# Designing a minibinder for an Acinetobacter DUF2845 domain-containing protein

Target sequence: MKLRHALMLSLFISGSVIAGTSTNTVRTISGQLISIGDSYADMSTRIAQPPISMHTYEKKEGKTTVTVSNYIYEIDQIYYTFTVIENHIRHIEWTRKDL

Starting binder sequence: SNDDMSPEDFQMFMQILKVVNDYVKKNGDIDEDKAKELAKEIAKAVDPDGKMDIKARPVKIKDKVLGTQPYLQVDIEDKDGERHLYFNTTPRKQ

Structure prediction before any mutation:
């Protein structure tokens, strides 16, 4: 018993970095779909709740600089991260909240 | 692909989210003084080696669909550049 608890704690600490899973489509609570290529305005309207967080940074793409915005939403115990560049979704990644 | 958030950044952002959520549950609305304290709590959680400059302030951001929303703006500067993070601070039930 005690050894198993110590081993579980050690494994948790060692594996604290969690990678997300990519997807192309998300179903909202109301049953609407959000897909790569959709505009931010449509995404926000369909989710109909504020993001729990958002963050932005500048990225060089060749000779130009683009603003990358990441919006994190909690939907049905899942954290969804939407990456938006030039007002359109470029990437969707999810992880379970309890991980 | 090359637009993905790194696992390390995602983990750090989730750690900050937990700190902010716990703080909002205990303290309610976040003013400037509370934001300064929260920046220190964030630094303890994610920057134990003191490699980052972390600042926080409360902001209101208009959302076209949901109206004005309260956020904590967290600015992080390190060797790799600057990041601007926003965490929704709508009061939580305990």
């Amino acid at each position: 018993m005690k050894l198993r608890h110590a081993l579980m704690l050690s494994l948790f600490i060692s594996g604290s970095v969690i990678a997300g899973t990519s997807t192309n489509t998300v179903r909202t609570i109301s049953g609407q779909l959000i897909s790569i290529g959709d505009s931010y305005a449509d995404m926000s309207t369909r989710i109909a709740q504020p993001p729990i967080s958002m963050h932005t940074y500048e990225k060089k793409e060749g000779k130009t600089t683009v603003t990358v915005s990441n919006y994190i939403y909690e939907i049905d115990q899942i954290y969804y991260t939407f990456t938006v560049i030039e007002n359109h979704i470029r990437h969707i990644e999810w992880t379970r909240k309890d991980l | 692909s090359n637009d993905d958030m790194s696992p390390e950044d995602f983990q750090m952002f989730m750690q900050i989210l937990k700190v902010v959520n716990d703080y909002v549950k205990k303290n309610g609305d976040i003013d400037e003084d509370k934001a300064k304290e929260l920046a220190k709590e964030i630094a303890k959680a994610v920057d134990p080696d003191g490699k980052m400059d972390i600042k926080a302030r409360p902001v209101k951001i208009k959302d076209k669909v949901l109206g004005t929303q309260p956020y904590l703006q967290v600015d992080i500067e390190d060797k790799d550049g600057e990041r601007h993070l926003y965490f929704n601070t709508t009061p939580r039930k305990q």

All structures here, and all verdicts on whether a change strengthens, weakens or preserves binding, are computed rather than measured.

## Mutant 1

Binder Asn21, in helix 1, has no steady target contact. Can you tell whether Asn21Arg improves or worsens binding?

Result: Predicted to improve it greatly. Arg21 forms a salt bridge with target Glu74, as does binder Arg92. This attraction probably outweighs the repulsion from nearby target Lys97. The mutant becomes the best design so far, the base for changes until it is bettered.

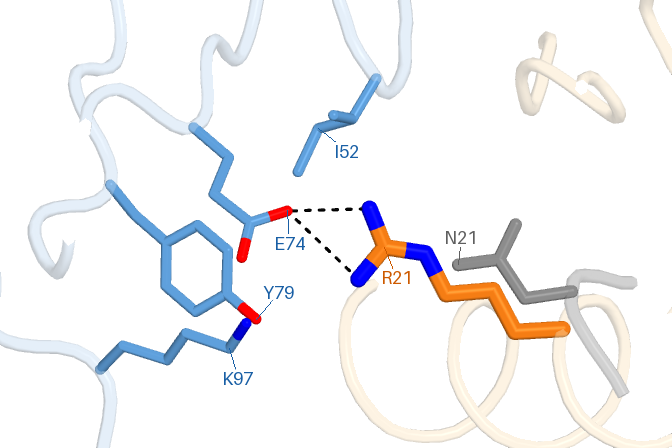
Asn21Arg, with the old side chain gray, the new one orange, and target Ile52, Glu74, Tyr79 and Lys97 blue. Dashes in these pictures mark polar contacts in a single prediction; the description keeps to bonds found in a majority of the models.

## Mutant 2

Binder loop residue Asp3 forms salt bridges with target Lys59 and Arg90. What is the expected outcome of Asp3Glu?

Result: Probably unchanged binding, so Asp3 stays. Glutamate loses Lys59 but still pairs with Arg90, which may suffice.

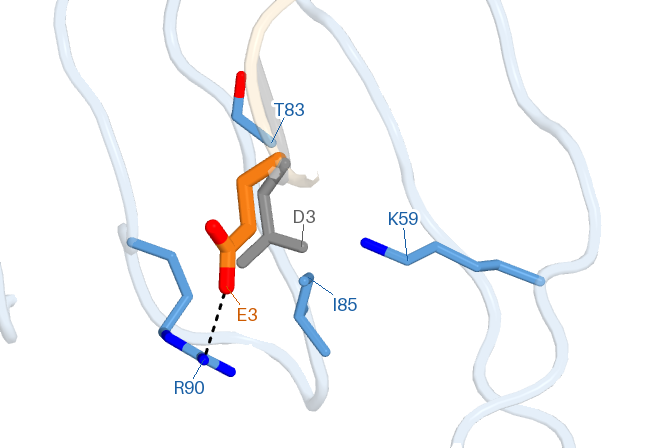
Asp3Glu beside target Lys59, Ile85 and Arg90.

## Mutant 3

Binder Asp3 pairs with target Lys59 and Arg90, while Tyr86, in binder strand 3, meets target Met54 through backbone and side chain. Is Asp3Arg with Tyr86Val affinity-enhancing, affinity-reducing or neutral?

Result: Strongly affinity-reducing, as modelled. Val86 still holds Met54, but Arg3 has no steady partner. The charge reversal is a plausible cause, though neither change is tested alone.

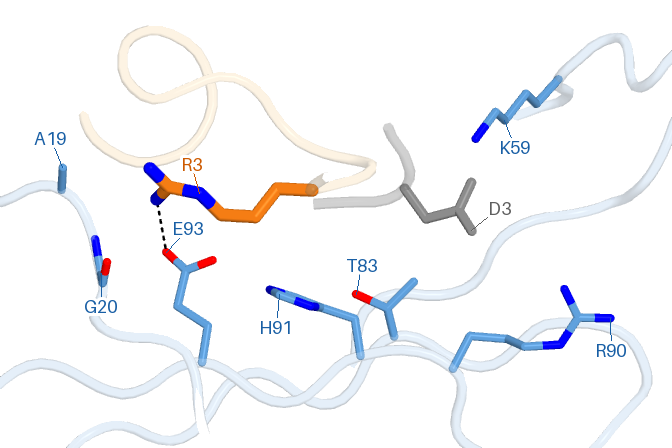
Asp3Arg with target Lys59, Arg90 and His91.

## Mutant 4

Binder Leu17, in helix 1, grazes target Ile52 and Tyr79. Does Leu17Arg improve or worsen binding?

Result: Predicted to worsen it. Arg17 rests against Ile52 and pairs with target Glu74, while binder Arg21 loses that salt bridge. The arginines seem to compete for one carboxylate.

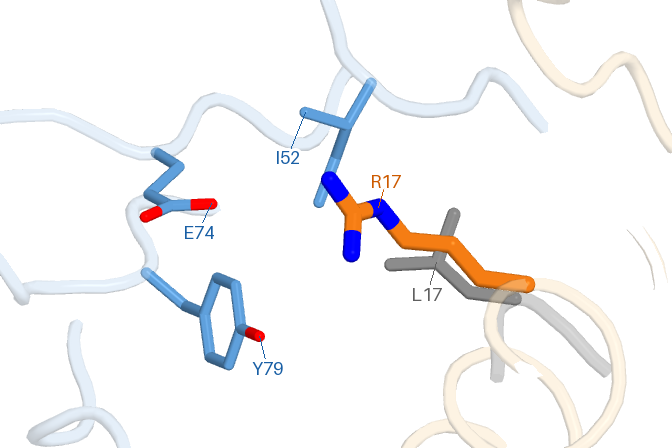
Leu17Arg near target Ile52, Glu74 and Tyr79.

## Mutant 5

Binder His84, in strand 3, shares a backbone hydrogen bond with target Thr56. What would you expect from His84Leu?

Result: Much diminished binding is expected. The binder shifts, that bond disappears, and Leu84 meets target Leu3. The contacts do not explain why a new side chain undoes a backbone bond.

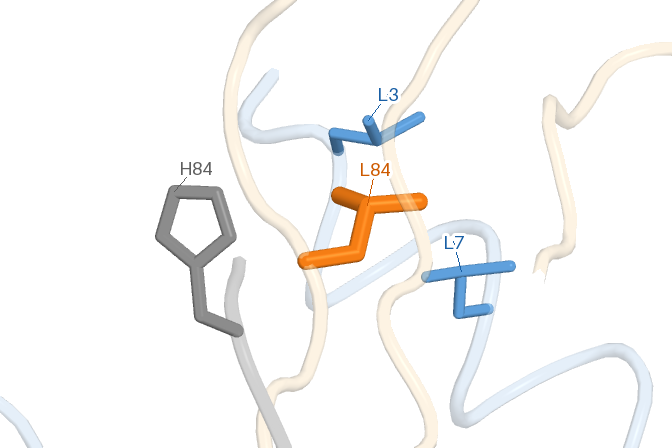
His84Leu with target Leu3 and Leu7, the old binder overlaid on the new pose.

## Mutant 6

Binder Phe13, in helix 1, touches target His55. Binder Tyr71, in strand 2, lies against target Met54 and hydrogen-bonds to the backbone of target Pro51. How would you classify Phe13Met with Tyr71Phe?

Result: Neutral in the prediction, and neither is kept. Met13 touches target Met54, His55 and Ile72, while Phe71 covers Pro51 and Met54. The tyrosine hydroxyl looks dispensable, unless Met13 compensates for its loss.

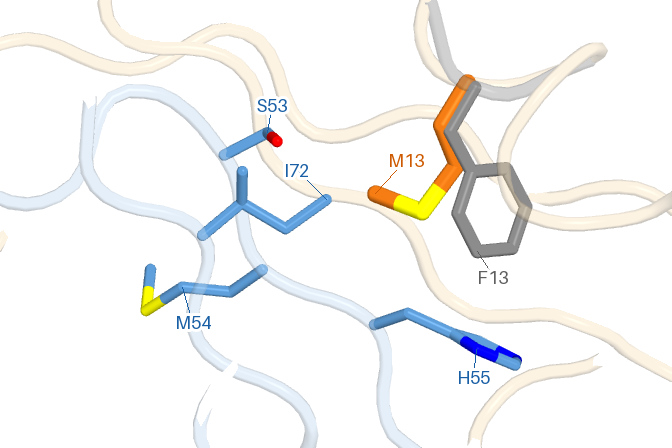
Phe13Met among target Met54, His55 and Ile72.

## Mutant 7

Binder Tyr71 therefore still contacts target Pro51 and Met54. Does Tyr71Met improve or worsen binding?

Result: Predicted to worsen it greatly. Met71 only brushes those residues. A flexible chain probably cannot replace the broad face of a six-membered aromatic ring.

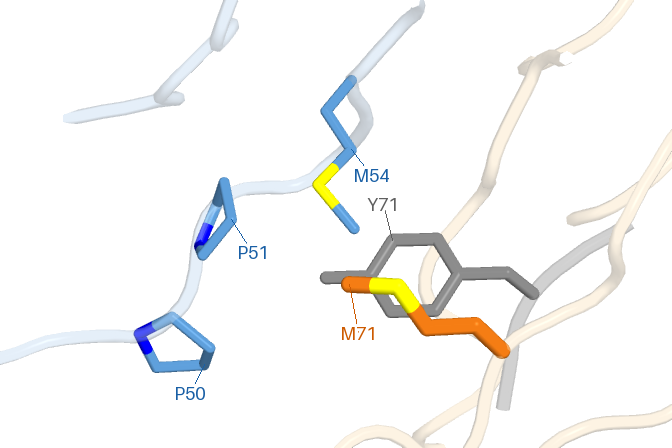
Tyr71Met beside target Pro50, Pro51 and Met54.

## Mutant 8

Tyr71His puts a different ring where the binder meets target Pro51 and Met54. What is the expected outcome?

Result: Much weaker predicted binding. His71 makes no lasting target contact, perhaps because imidazole is too small and polar for this nonpolar patch.

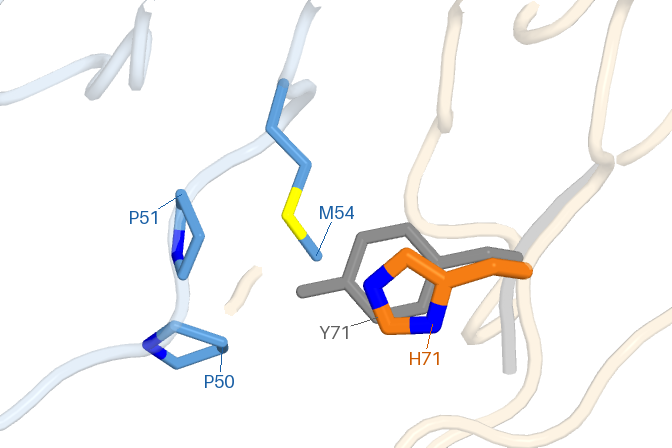
Tyr71His with target Pro50, Pro51 and Met54.

## Mutant 9

Tyr71Ile replaces the same binder ring, against target Pro51 and Met54, with a branched hydrocarbon. Is it affinity-enhancing, affinity-reducing or neutral?

Result: Computed to be strongly affinity-reducing. The binder cannot be placed reliably, leaving no contacts to interpret. Hydrophobicity alone appears insufficient here.

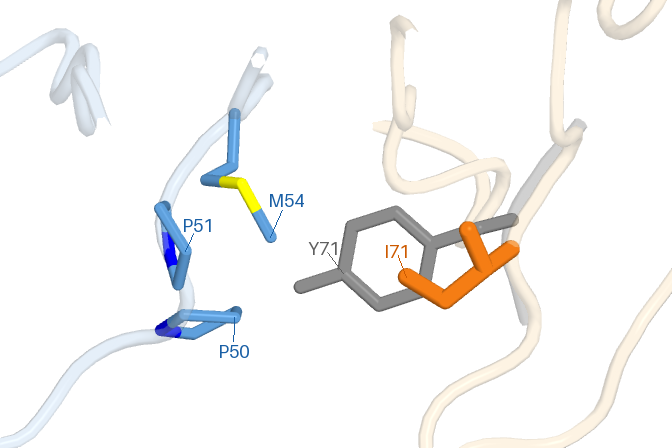
Tyr71Ile and target Pro50, Pro51 and Met54.

## Mutant 10

Binder Arg21 pairs with target Glu74, close to target Lys97. Can you tell whether Arg21Tyr improves or worsens binding?

Result: Predicted to worsen it. Tyr21 loses the salt bridge and merely skims target Ile52, suggesting that this position needs charge more than bulk.

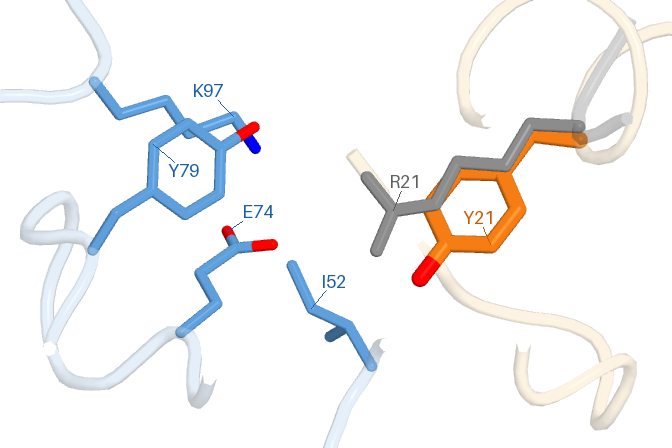
Arg21Tyr near target Ile52, Glu74 and Lys97.

## Mutant 11

Binder Phe10, in helix 1, nestles against target Ile72 and Tyr79. What would you expect from Phe10Ile?

Result: Sharply diminished binding is expected. No dependable arrangement of the complex emerges, so the cause is uncertain. Isoleucine may be too short to fill the ring's place.

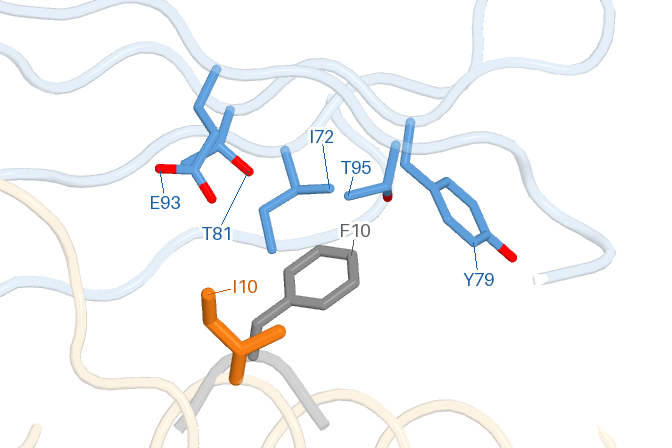
Phe10Ile with target Ile72, Tyr79 and Thr95.

## Mutant 12

Binder Tyr86 rests on target Met54, and their backbones hydrogen-bond. How would you classify Tyr86Arg?

Result: Strongly affinity-reducing, as modelled. The binder moves, Arg86 only grazes target His55 and Thr56, and binder Phe10 loses its packing. A charged side chain probably suits the methionine surface poorly.

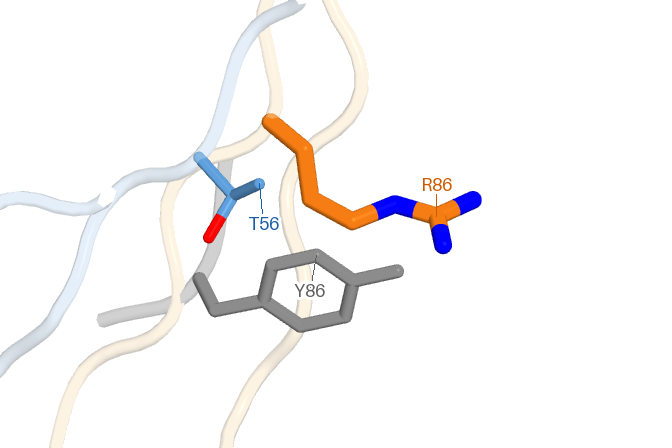
Tyr86Arg with target Thr56, the old binder overlaid on the new pose.

## Mutant 13

Binder Ala45, in helix 2, has no steady target contact, while binder Phe87, in strand 3, leans on target Ser53. Does Ala45Leu with Phe87Gly improve or worsen binding?

Result: Predicted to worsen it. Leu45 gains no contact, and Gly87 just brushes target Ile52. Glycine may cost packing and loosen the strand, but the two effects cannot be separated.

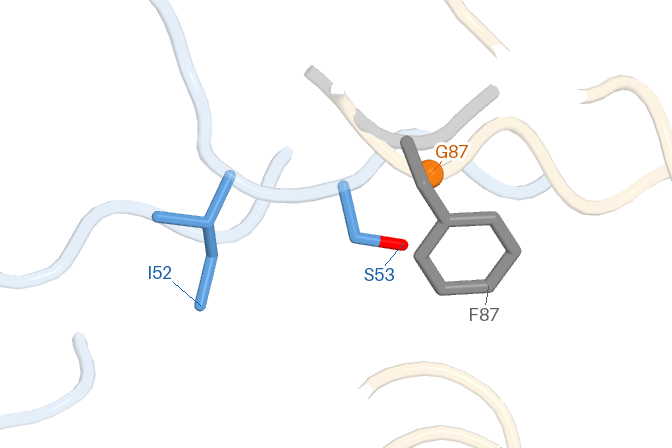
Phe87Gly beside target Ile52 and Ser53.

## Mutant 14

Binder loop residue Asp4 touches target His91 and lies near target Glu93. What is the expected outcome of Asp4Ala?

Result: Improved binding is expected. Ala4 keeps the His91 contact and likely relieves repulsion from Glu93. It joins Arg21 in the best design so far.

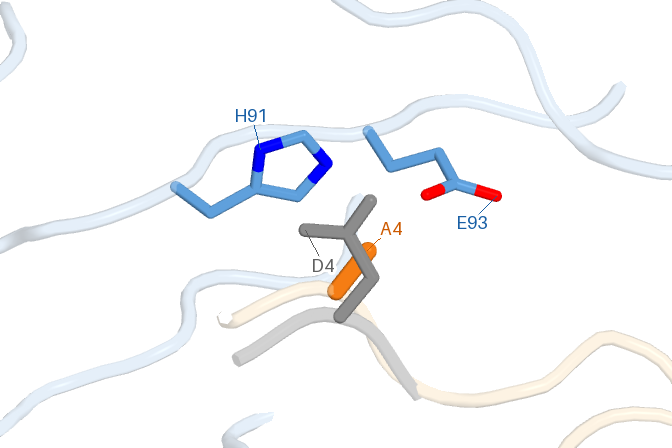
Asp4Ala beside target His91 and Glu93.

## Mutant 15

With Ala4 next door, binder Asp3 still pairs with target Lys59 and Arg90. Is Asp3Glu now affinity-enhancing, affinity-reducing or neutral?

Result: Predicted to be neutral, so Asp3 stays. Glu3 touches target Ile85 and keeps only the Arg90 salt bridge. Either acid seems to serve.

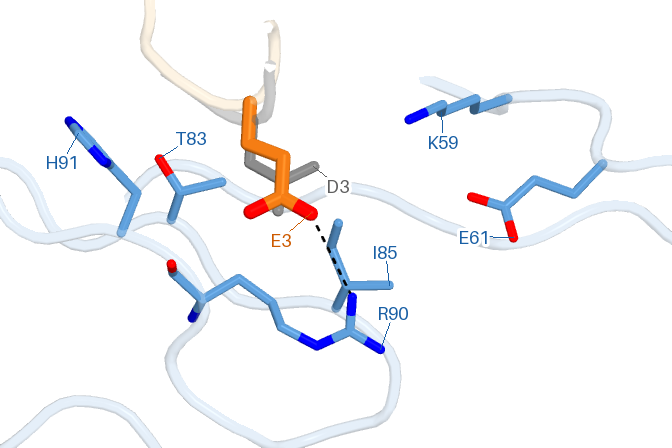
Asp3Glu with target Lys59, Glu61, Ile85 and Arg90.

## Mutant 16

Binder Met5, in the same loop, sits against target Asn70. Does Met5Ser improve or worsen binding?

Result: Predicted to worsen it greatly. Ser5 scarcely reaches target His55, and binder Tyr71 loses its hydrogen bond to target Pro51. The long nonpolar methionine probably anchors the loop.

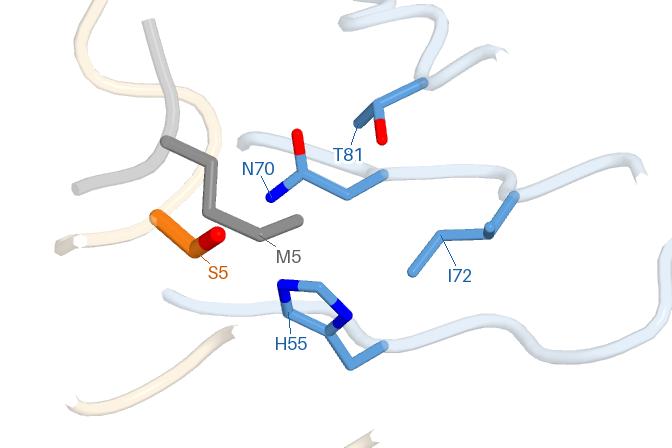
Met5Ser among target His55, Asn70, Ile72 and Thr81.

## Mutant 17

Binder Phe13 touches target His55, and binder Gln69, in strand 2, touches target Pro50. What would you expect from Phe13Ser with Gln69Glu?

Result: Improved binding is predicted, and both changes enter the best design so far. Ser13 lightly contacts target Ser53 and Ile72, while Glu69 stays on Pro50. Binder Asp9 and Arg83 now reach His55, and binder Met5 reaches target Thr81. Removing the ring may let neighbours settle closer, but neither change can be credited alone.

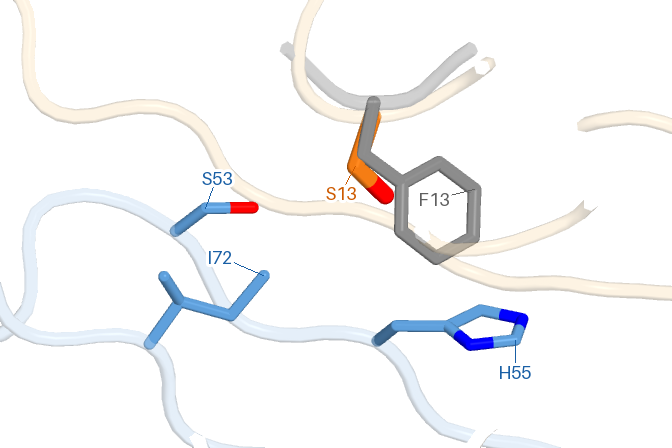
Phe13Ser near target Ser53, His55 and Ile72.

## Mutant 18

Binder Gln11, in helix 1, grazes target Val17. How would you classify Gln11Asn?

Result: Neutral in the prediction, so Gln11 stays. The shorter asparagine loses a contact that probably contributes little.

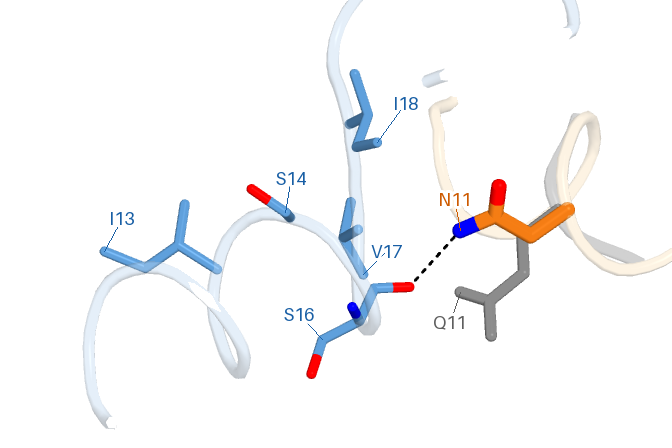
Gln11Asn near target Ser16, Val17 and Ile18.

## What the target asks of a binder

The best design overall carries Asp4Ala, Phe13Ser, Asn21Arg and Gln69Glu, and is predicted to bind far better than the start.

Final sequence: SNDAMSPEDFQMSMQILKVVRDYVKKNGDIDEDKAKELAKEIAKAVDPDGKMDIKARPVKIKDKVLGTEPYLQVDIEDKDGERHLYFNTTPRKQ

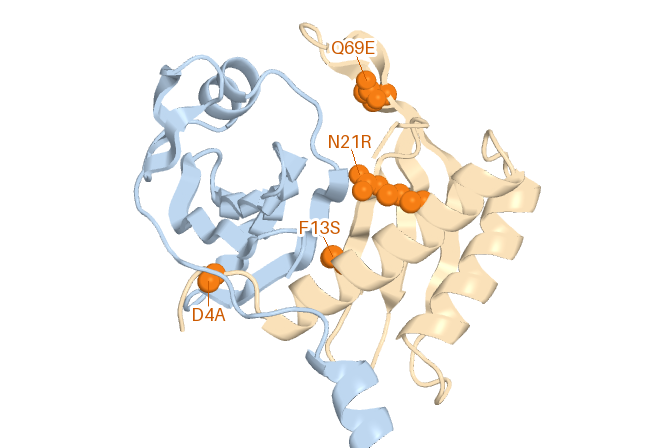
The final complex, with the target pale blue, the binder pale orange, and side chains that differ from the start as orange spheres.

The predictions favor a binder strand whose His84, Tyr86 and Asn88 pair with the backbone of target Thr56, Met54 and Ile52. Around it they favor substantial packing groups: binder Met5 against target Asn70, binder Phe10 against target Ile72 and Tyr79, and six-membered aromatic rings at binder positions 71 and 86 against target Met54. Binder position 13 can be small, at least alongside Glu69.

They also favor matched charges: an acid at binder position 3 for target Arg90, an uncharged alanine at position 4 near target Glu93, and arginine at position 21 for target Glu74. On the binder, they argue against a competing arginine at 17, leucine at 84, arginine at 86, and smaller replacements for Met5, Phe10 or the ring of Tyr71. Arginine at 3 and glycine at 87 also look unfavorable, though each is seen only with a second change.